# Edits to a minibinder against a CsgH-like protein

Target, a CsgH-like domain-containing protein from Nitrobacteraceae: MKCDIRTTAEDGLLRIEAVATAARPTTGSYRLVVTKNSTTGISENHQSGSFELSPGDETVLTTIILDGSARGHYRASLIVESGLGRSSCVSP

Starting minibinder, 66 residues: MVKIDNPNQDVTFTDKDGKKYKVKDPPGLSPGYPIYVYIDEDDRPYLVIEDRKTKKKKKVPFELIN

The predicted pose of the binder on its target:
């Protein structure tokens, strides 16, 4: 079980993608926490859910979009759990 | 292929004065909706959520938490 967090800047926004990969068909759960620390305050976005994966290329579990001022001022933490194991990753 | 069941999203905001806010059960949320946190001219925080299918943006107010 592997996870990744991908960030892409587009049109003045910051896209954050939670990604998972499994070598075998599996079901599991994920939790994504994204915090943004700015001069106006701190926001914290918690997402969670269940998933079913087929083996293959990387799969995007969920996406969060922040405004462009989040660049350099955010942290994302992803945990993925399944019968194949547990994986965690952070960005940046 | 991915299949997502029972998605849940909670968003909180703490302003510069330490006041805490949360979004009450925002309608229609699912993985992939954009989330923006803004402060309006009345110092009230809000989210902007974009419906992925219609591309319409929706303003969702935060509720103050003691």
């Amino acid at each position: 079980m592997k996870c990744d967090i991908r960030t892409t800047a587009e049109d003045g926004l910051l896209r954050i993608e939670a990604v998972a990969t499994a070598a075998r068909p599996t079901t599991g759960s994920y939790r994504l926490v994204v915090t943004k620390n700015s001069t106006t305050g701190i926001s914290e976005n918690h997402q969670s859910g269940s998933f079913e994966l087929s083996p293959g290329d990387e799969t995007v579990l969920t996406t969060i979009i922040l405004d462009g001022s989040a660049r350099g001022h955010y942290r994302a933490s992803l945990i993925v759990e399944s019968g194949l194991g547990r994986s965690s990753c952070v960005s940046p | 292929m991915v299949k997502i069941d029972n998605p849940n999203q909670d968003v909180t905001f703490t302003d510069k004065d330490g006041k805490k806010y949360k979004v009450k059960d925002p309608p229609g949320l699912s993985p992939g909706y954009p989330i923006y946190v803004y402060i309006d001219e009345d110092d009230r925080p809000y989210l902007v959520i974009e419906d992925r299918k219609t591309k319409k943006k929706k303003k969702v107010p935060f509720e103050l938490i003691n």

The site consisted mainly of exposed β-strand edges. Binder strands 1 and 2, with their adjoining loops, made backbone hydrogen bonds along the target from Ser54 to Thr40, while binder strand 4 paired with target Ile65. Binder Val2 rested against target Leu53 and Thr59, and binder Ile4 against target Phe51 and Leu61. All structures and outcomes here were predicted by a structural model and, though plausible, remain unverified.

## The paired strands and their flanks

In step 1, F13Y/Y38T scored about level with the starting design, which remained the running best. In binder strand 2, Tyr13 kept the ring's contacts with target Gly41, Ile42 and Ser43 and formed hydrogen bonds to Thr40 and the Gly41 backbone. Binder position 38, in strand 4, only grazed target Asp67 with either side chain. The new bonds may merely have replaced bonds to water.

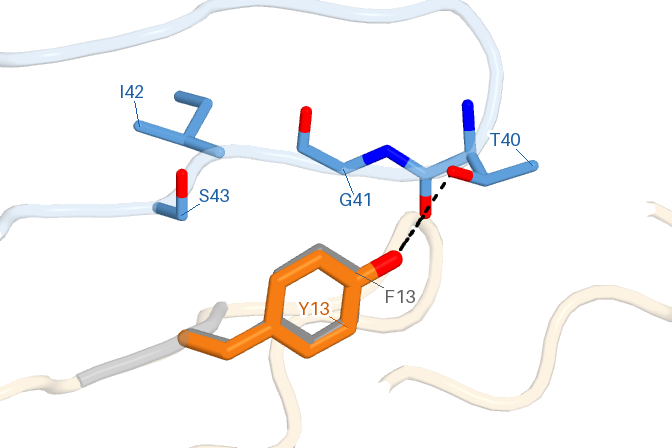
F13Y beside target Thr40 to Ser43, with the old side chain gray, the new one orange and target residues blue. Dashes in these pictures mark polar contacts in a single prediction; the description keeps to bonds found in a majority of the models.

Step 2, V2F/N8G, was strongly disfavored by the calculation, and the variant could not be placed reliably. A phenyl ring may have been too large for binder Val2's place against target Leu53 and Thr59. Alternatively, glycine may have loosened the strand where binder Asn8 had paired with target Ser48.

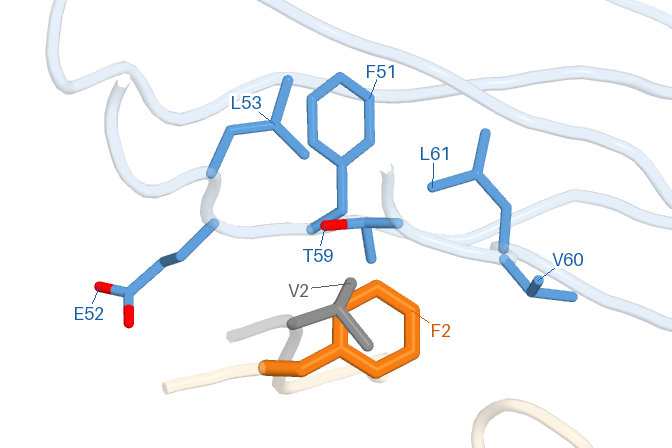
V2F with target Phe51, Leu53, Thr59 and Leu61.

K16E/Y36S, in step 3, was predicted to be tolerated but was not kept. Binder loop position 16 retained its backbone bond to target Thr40 despite the charge reversal. Binder Ser36 hydrogen-bonded to target Lys36 and Asp67, whereas the tyrosine had only brushed Ile65 and Asp67.

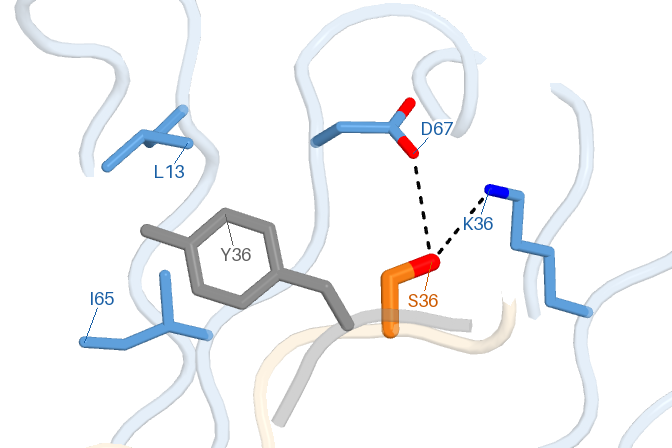
Y36S among target Leu13, Lys36, Ile65 and Asp67.

With D5E in step 4, predicted affinity hardly moved, and the running best stood. The longer side chain in binder strand 1 no longer placed its negative charge near target Glu52, and the backbone bond to target Ser50 persisted. That repulsion was therefore probably minor.

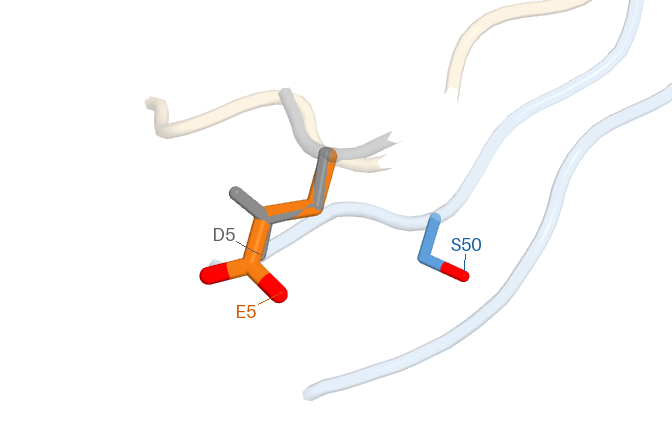
D5E next to target Ser50.

Step 5, V2I/T14V, scored far below the running best and gave no trustworthy binding geometry. Binder Val2, against target Leu53 and Thr59, was enlarged by one carbon, and binder Thr14, paired with target Ile42, lost its hydroxyl. Together with step 2, this suggested limited room at position 2, although neither step isolated that position.

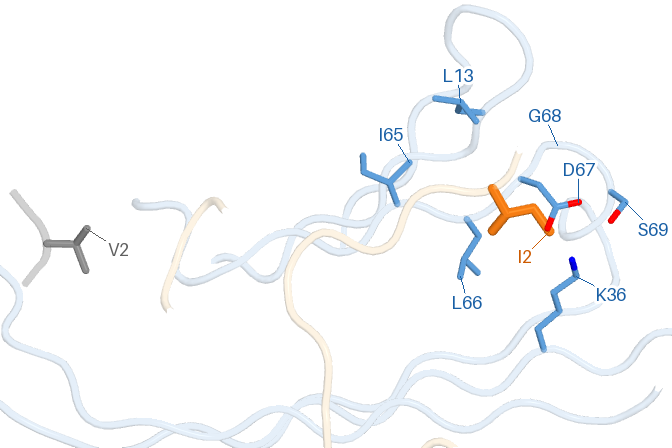
The V2I variant laid onto the earlier design's pose, with target Leu13, Lys36 and Ile65 to Ser69.

In step 6, Y38L increased predicted affinity and became the running best. Binder Leu38 itself only skimmed target Leu13 and Asp67, but its neighbor Val37 gained a backbone bond to Asp67. Binder Lys16 also reached target Thr39, while binder Gln9 and Phe13 lost packing against target Asn45 and Thr40, respectively. Leucine probably acted indirectly, letting strand 4 pair further along the target.

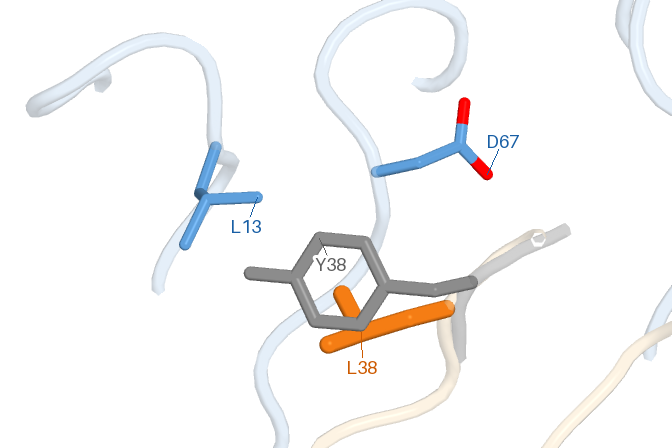
Y38L near target Leu13 and Asp67, with the old binder laid onto the new pose.

## Side chains on strands 1, 2 and 4

Step 7, V11I/F13H, was computed to be favorable, and both edits were carried forward. Binder Ile11 lay against target Asn45, as valine had. Binder His13 stayed on target Gly41 but exchanged packing on Ile42 and Ser43 for a hydrogen bond to the Thr40 backbone. Elsewhere, binder Ile35 gained contact with target Ile64. A smaller, polar ring plausibly suited the exposed loop backbone, but either edit could have produced the gain.

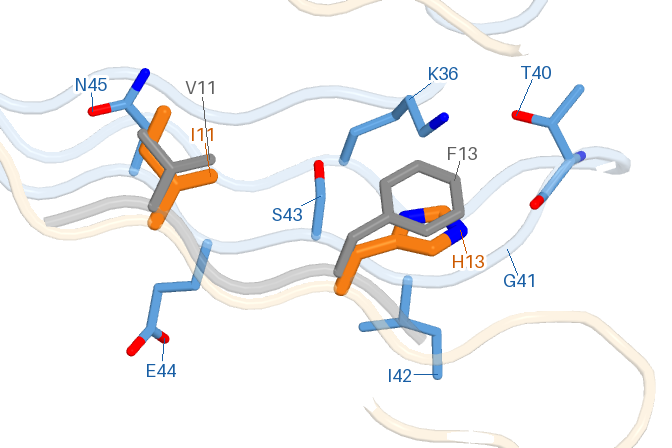
V11I/F13H along target Thr40 to Asn45.

Predicted affinity decreased with I11P in step 8. Binder Pro11 made only glancing contact with target Glu44 and Asn45, where isoleucine had packed on Asn45. Binder Gln9 also lost its hydrogen bond to target Gln47, and binder Ile35 its contact with target Ile64. Proline lacks an amide hydrogen and constrains the backbone, so it probably distorted strand 2.

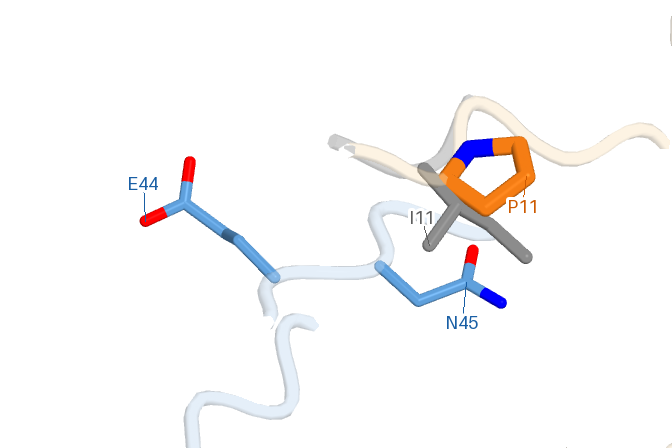
I11P opposite target Glu44 and Asn45.

Step 9, K3F/L38H, was predicted to be severely damaging. Binder Phe3 lost the backbone bond that lysine had made with target Glu52, and binder His38 lost even leucine's faint contacts. Binder Pro34 and Ile35 also parted from target Thr63. Pairing thus suffered in both strands 1 and 4, and neither edit could be blamed alone.

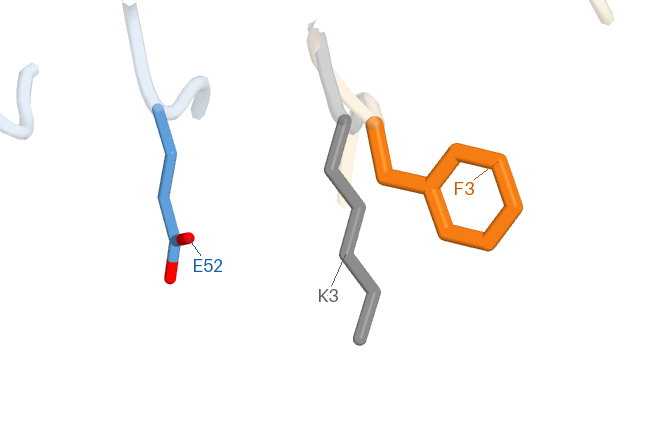
K3F beside target Glu52.

M1G/Q9F, in step 10, scored above the running best and replaced it. Binder Gly1 kept methionine's hydrogen bond to target Ser54 and added a backbone-to-backbone bond with it. In strand 2, binder Phe9 gave up glutamine's hydrogen bonds to target Asn45 and Gln47 but still lay against Gln47. A more flexible terminus or a broad ring covering that side chain might explain the gain.

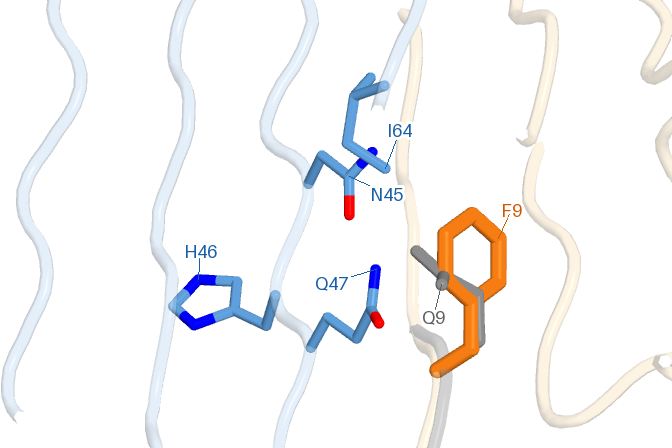
Q9F with target Asn45, His46, Gln47 and Ile64.

Step 11, I39V, was computed to be neutral and was not adopted. The shorter side chain in binder strand 4 still met target Thr40 but no longer Asp67, against which binder Leu38 now packed. Hydrogen bonds from binder His13 to target Thr40 and from binder Val37 to target Asp67 disappeared, suggesting that neither was indispensable.

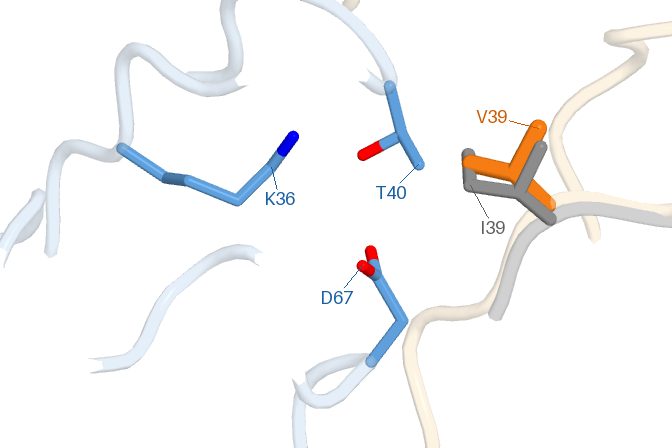
I39V among target Lys36, Thr40 and Asp67.

In step 12, N6D/D10I left predicted affinity about the same, and the running best was retained. Binder loop position 6 had no lasting target contact before or after. Binder position 10 bonded to target His46 through its backbone, which isoleucine supplied as readily as aspartate.

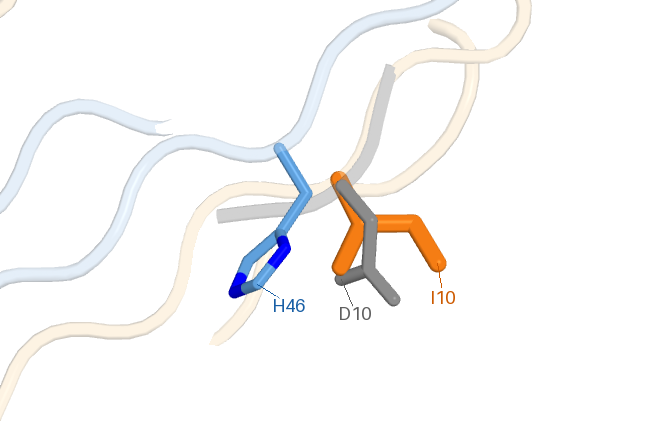
D10I opposite target His46.

## Around strand 4 and the target's Thr40 loop

The calculation disfavored P31S/P34L in step 13. In the binder loop before strand 4, Ser31 came into slight contact with target Leu61, and Leu34 added target Ile65 to proline's contact with Thr63. Binder Arg52, however, now lay near the like-charged target Arg15. Lost loop rigidity may have outweighed the extra packing.

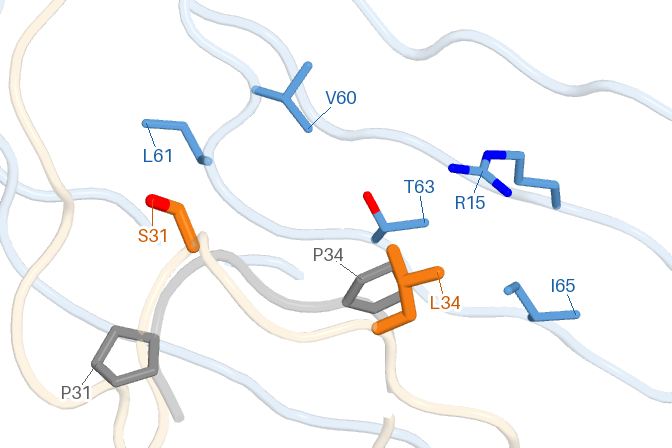
P31S/P34L with target Arg15, Leu61, Thr63 and Ile65.

Step 14, L29I/P34L, scored on a par with the running best and was set aside. Binder Ile29 newly reached target Gln47, binder Leu34 again covered target Thr63 and Ile65, and binder Ile4 traded target Leu61 for Tyr30. The same arginines were close again, so the preceding loss more likely came from P31S, unless L29I compensated here.

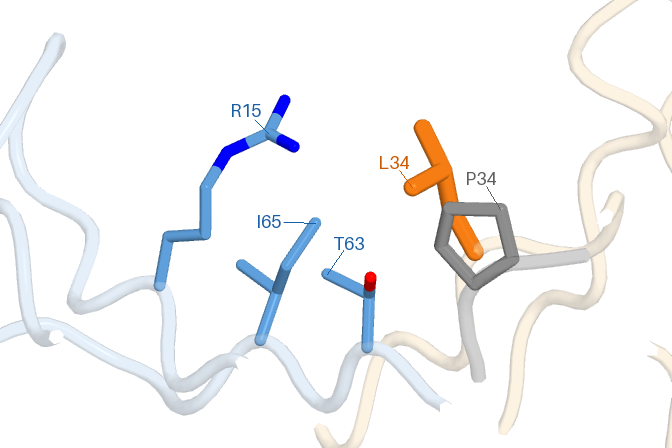
P34L with target Arg15, Thr63 and Ile65.

With Y36R/I39E in step 15, predicted affinity decreased sharply. Binder Tyr36 had by now settled against target Leu13 and Ile65, and arginine kept only Ile65. Binder Glu39 gained a salt bridge to target Lys36 and a hydrogen bond to Thr40, but brought a negative charge near Asp67, where isoleucine had packed. Binder Val37 lost its backbone bond to that aspartate. Repulsion and lost nonpolar contact probably cost more than the salt bridge returned.

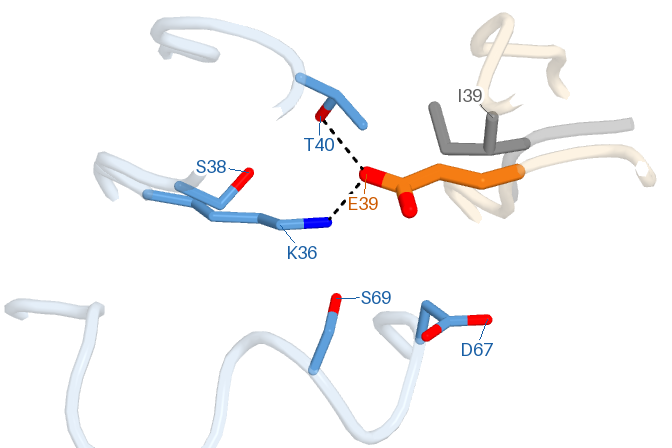
I39E among target Lys36, Thr40 and Asp67.

Step 16, I11V/L38K, was computed to be highly unfavorable. Binder Val11 retained target Asn45 but lost Glu44, and binder Lys38 made no stable target contact. As in step 9, binder Pro34 and Ile35 separated from target Thr63, hinting that a polar replacement for Leu38 unsettled strand 4. Valine had occupied position 11 in earlier running bests, which made lysine the likelier cause.

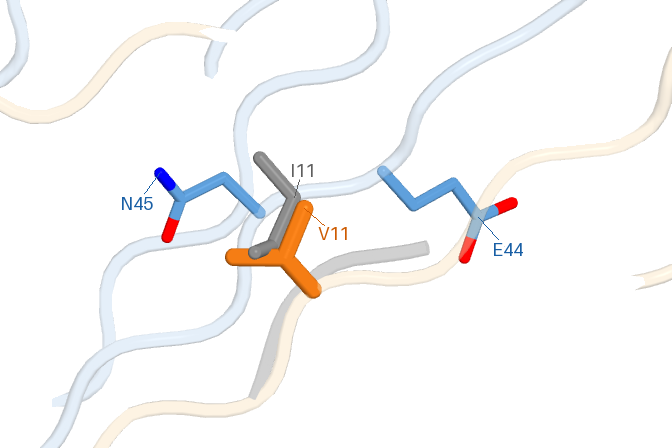
I11V opposite target Glu44 and Asn45.

K3M/H13R, in step 17, scored far below the running best. Binder Met3 kept the backbone bond to target Glu52 but lost lysine's packing there. Binder Arg13 lost histidine's hold on target Thr40 and Gly41 and only brushed Ile42 and Ser43. The binder shifted, and its Ile35 lost backbone pairing with target Thr63 and Ile65. Arginine may have fitted poorly where rings had been accommodated, though removing a positive charge beside Glu52 could also have contributed.

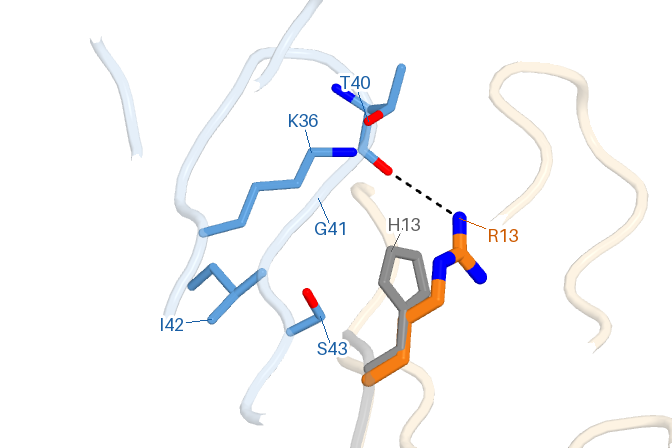
H13R with target Lys36 and Thr40 to Ser43.

## The whole interface

The best design overall came from step 10, carried M1G/Q9F/V11I/F13H/Y38L and scored far above the start, with a confidently predicted interface.

Final sequence: GVKIDNPNFDITHTDKDGKKYKVKDPPGLSPGYPIYVLIDEDDRPYLVIEDRKTKKKKKVPFELIN

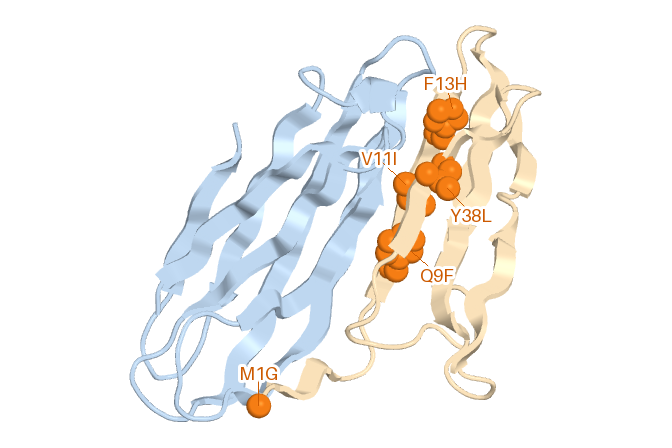
The final complex, with the target pale blue, the binder pale orange and side chains that differ from the start as orange spheres.

The predictions favored a binder that paired with both target strand edges. Binder positions 1, 3, 5, 8, 10, 12 and 14 bonded along the target backbone from Ser54 to Ile42, while binder Ile35 and Val37 paired with target Thr63, Ile65 and Asp67. Of these, positions 5 and 10 tolerated the new side chains tried.

For binder side chains, the calculation favored compact aliphatic residues at 2 and 11, leucine at 38, and isoleucine or valine at 39, with Ile4 and Tyr36 covering hydrophobic target patches. Histidine at 13 was favored together with Ile11, and phenylalanine at 9 together with Gly1.

The predictions argued against proline at binder position 11. On the weaker evidence of paired edits, they also argued against enlarging Val2, replacing Lys3 or Pro31, placing arginine at 13, and introducing histidine or lysine at 38 or charges at 36 and 39. Added side-chain hydrogen bonds or a salt bridge did not reliably raise predicted affinity, and every variant that lost backbone pairing with target Thr63 was strongly disfavored.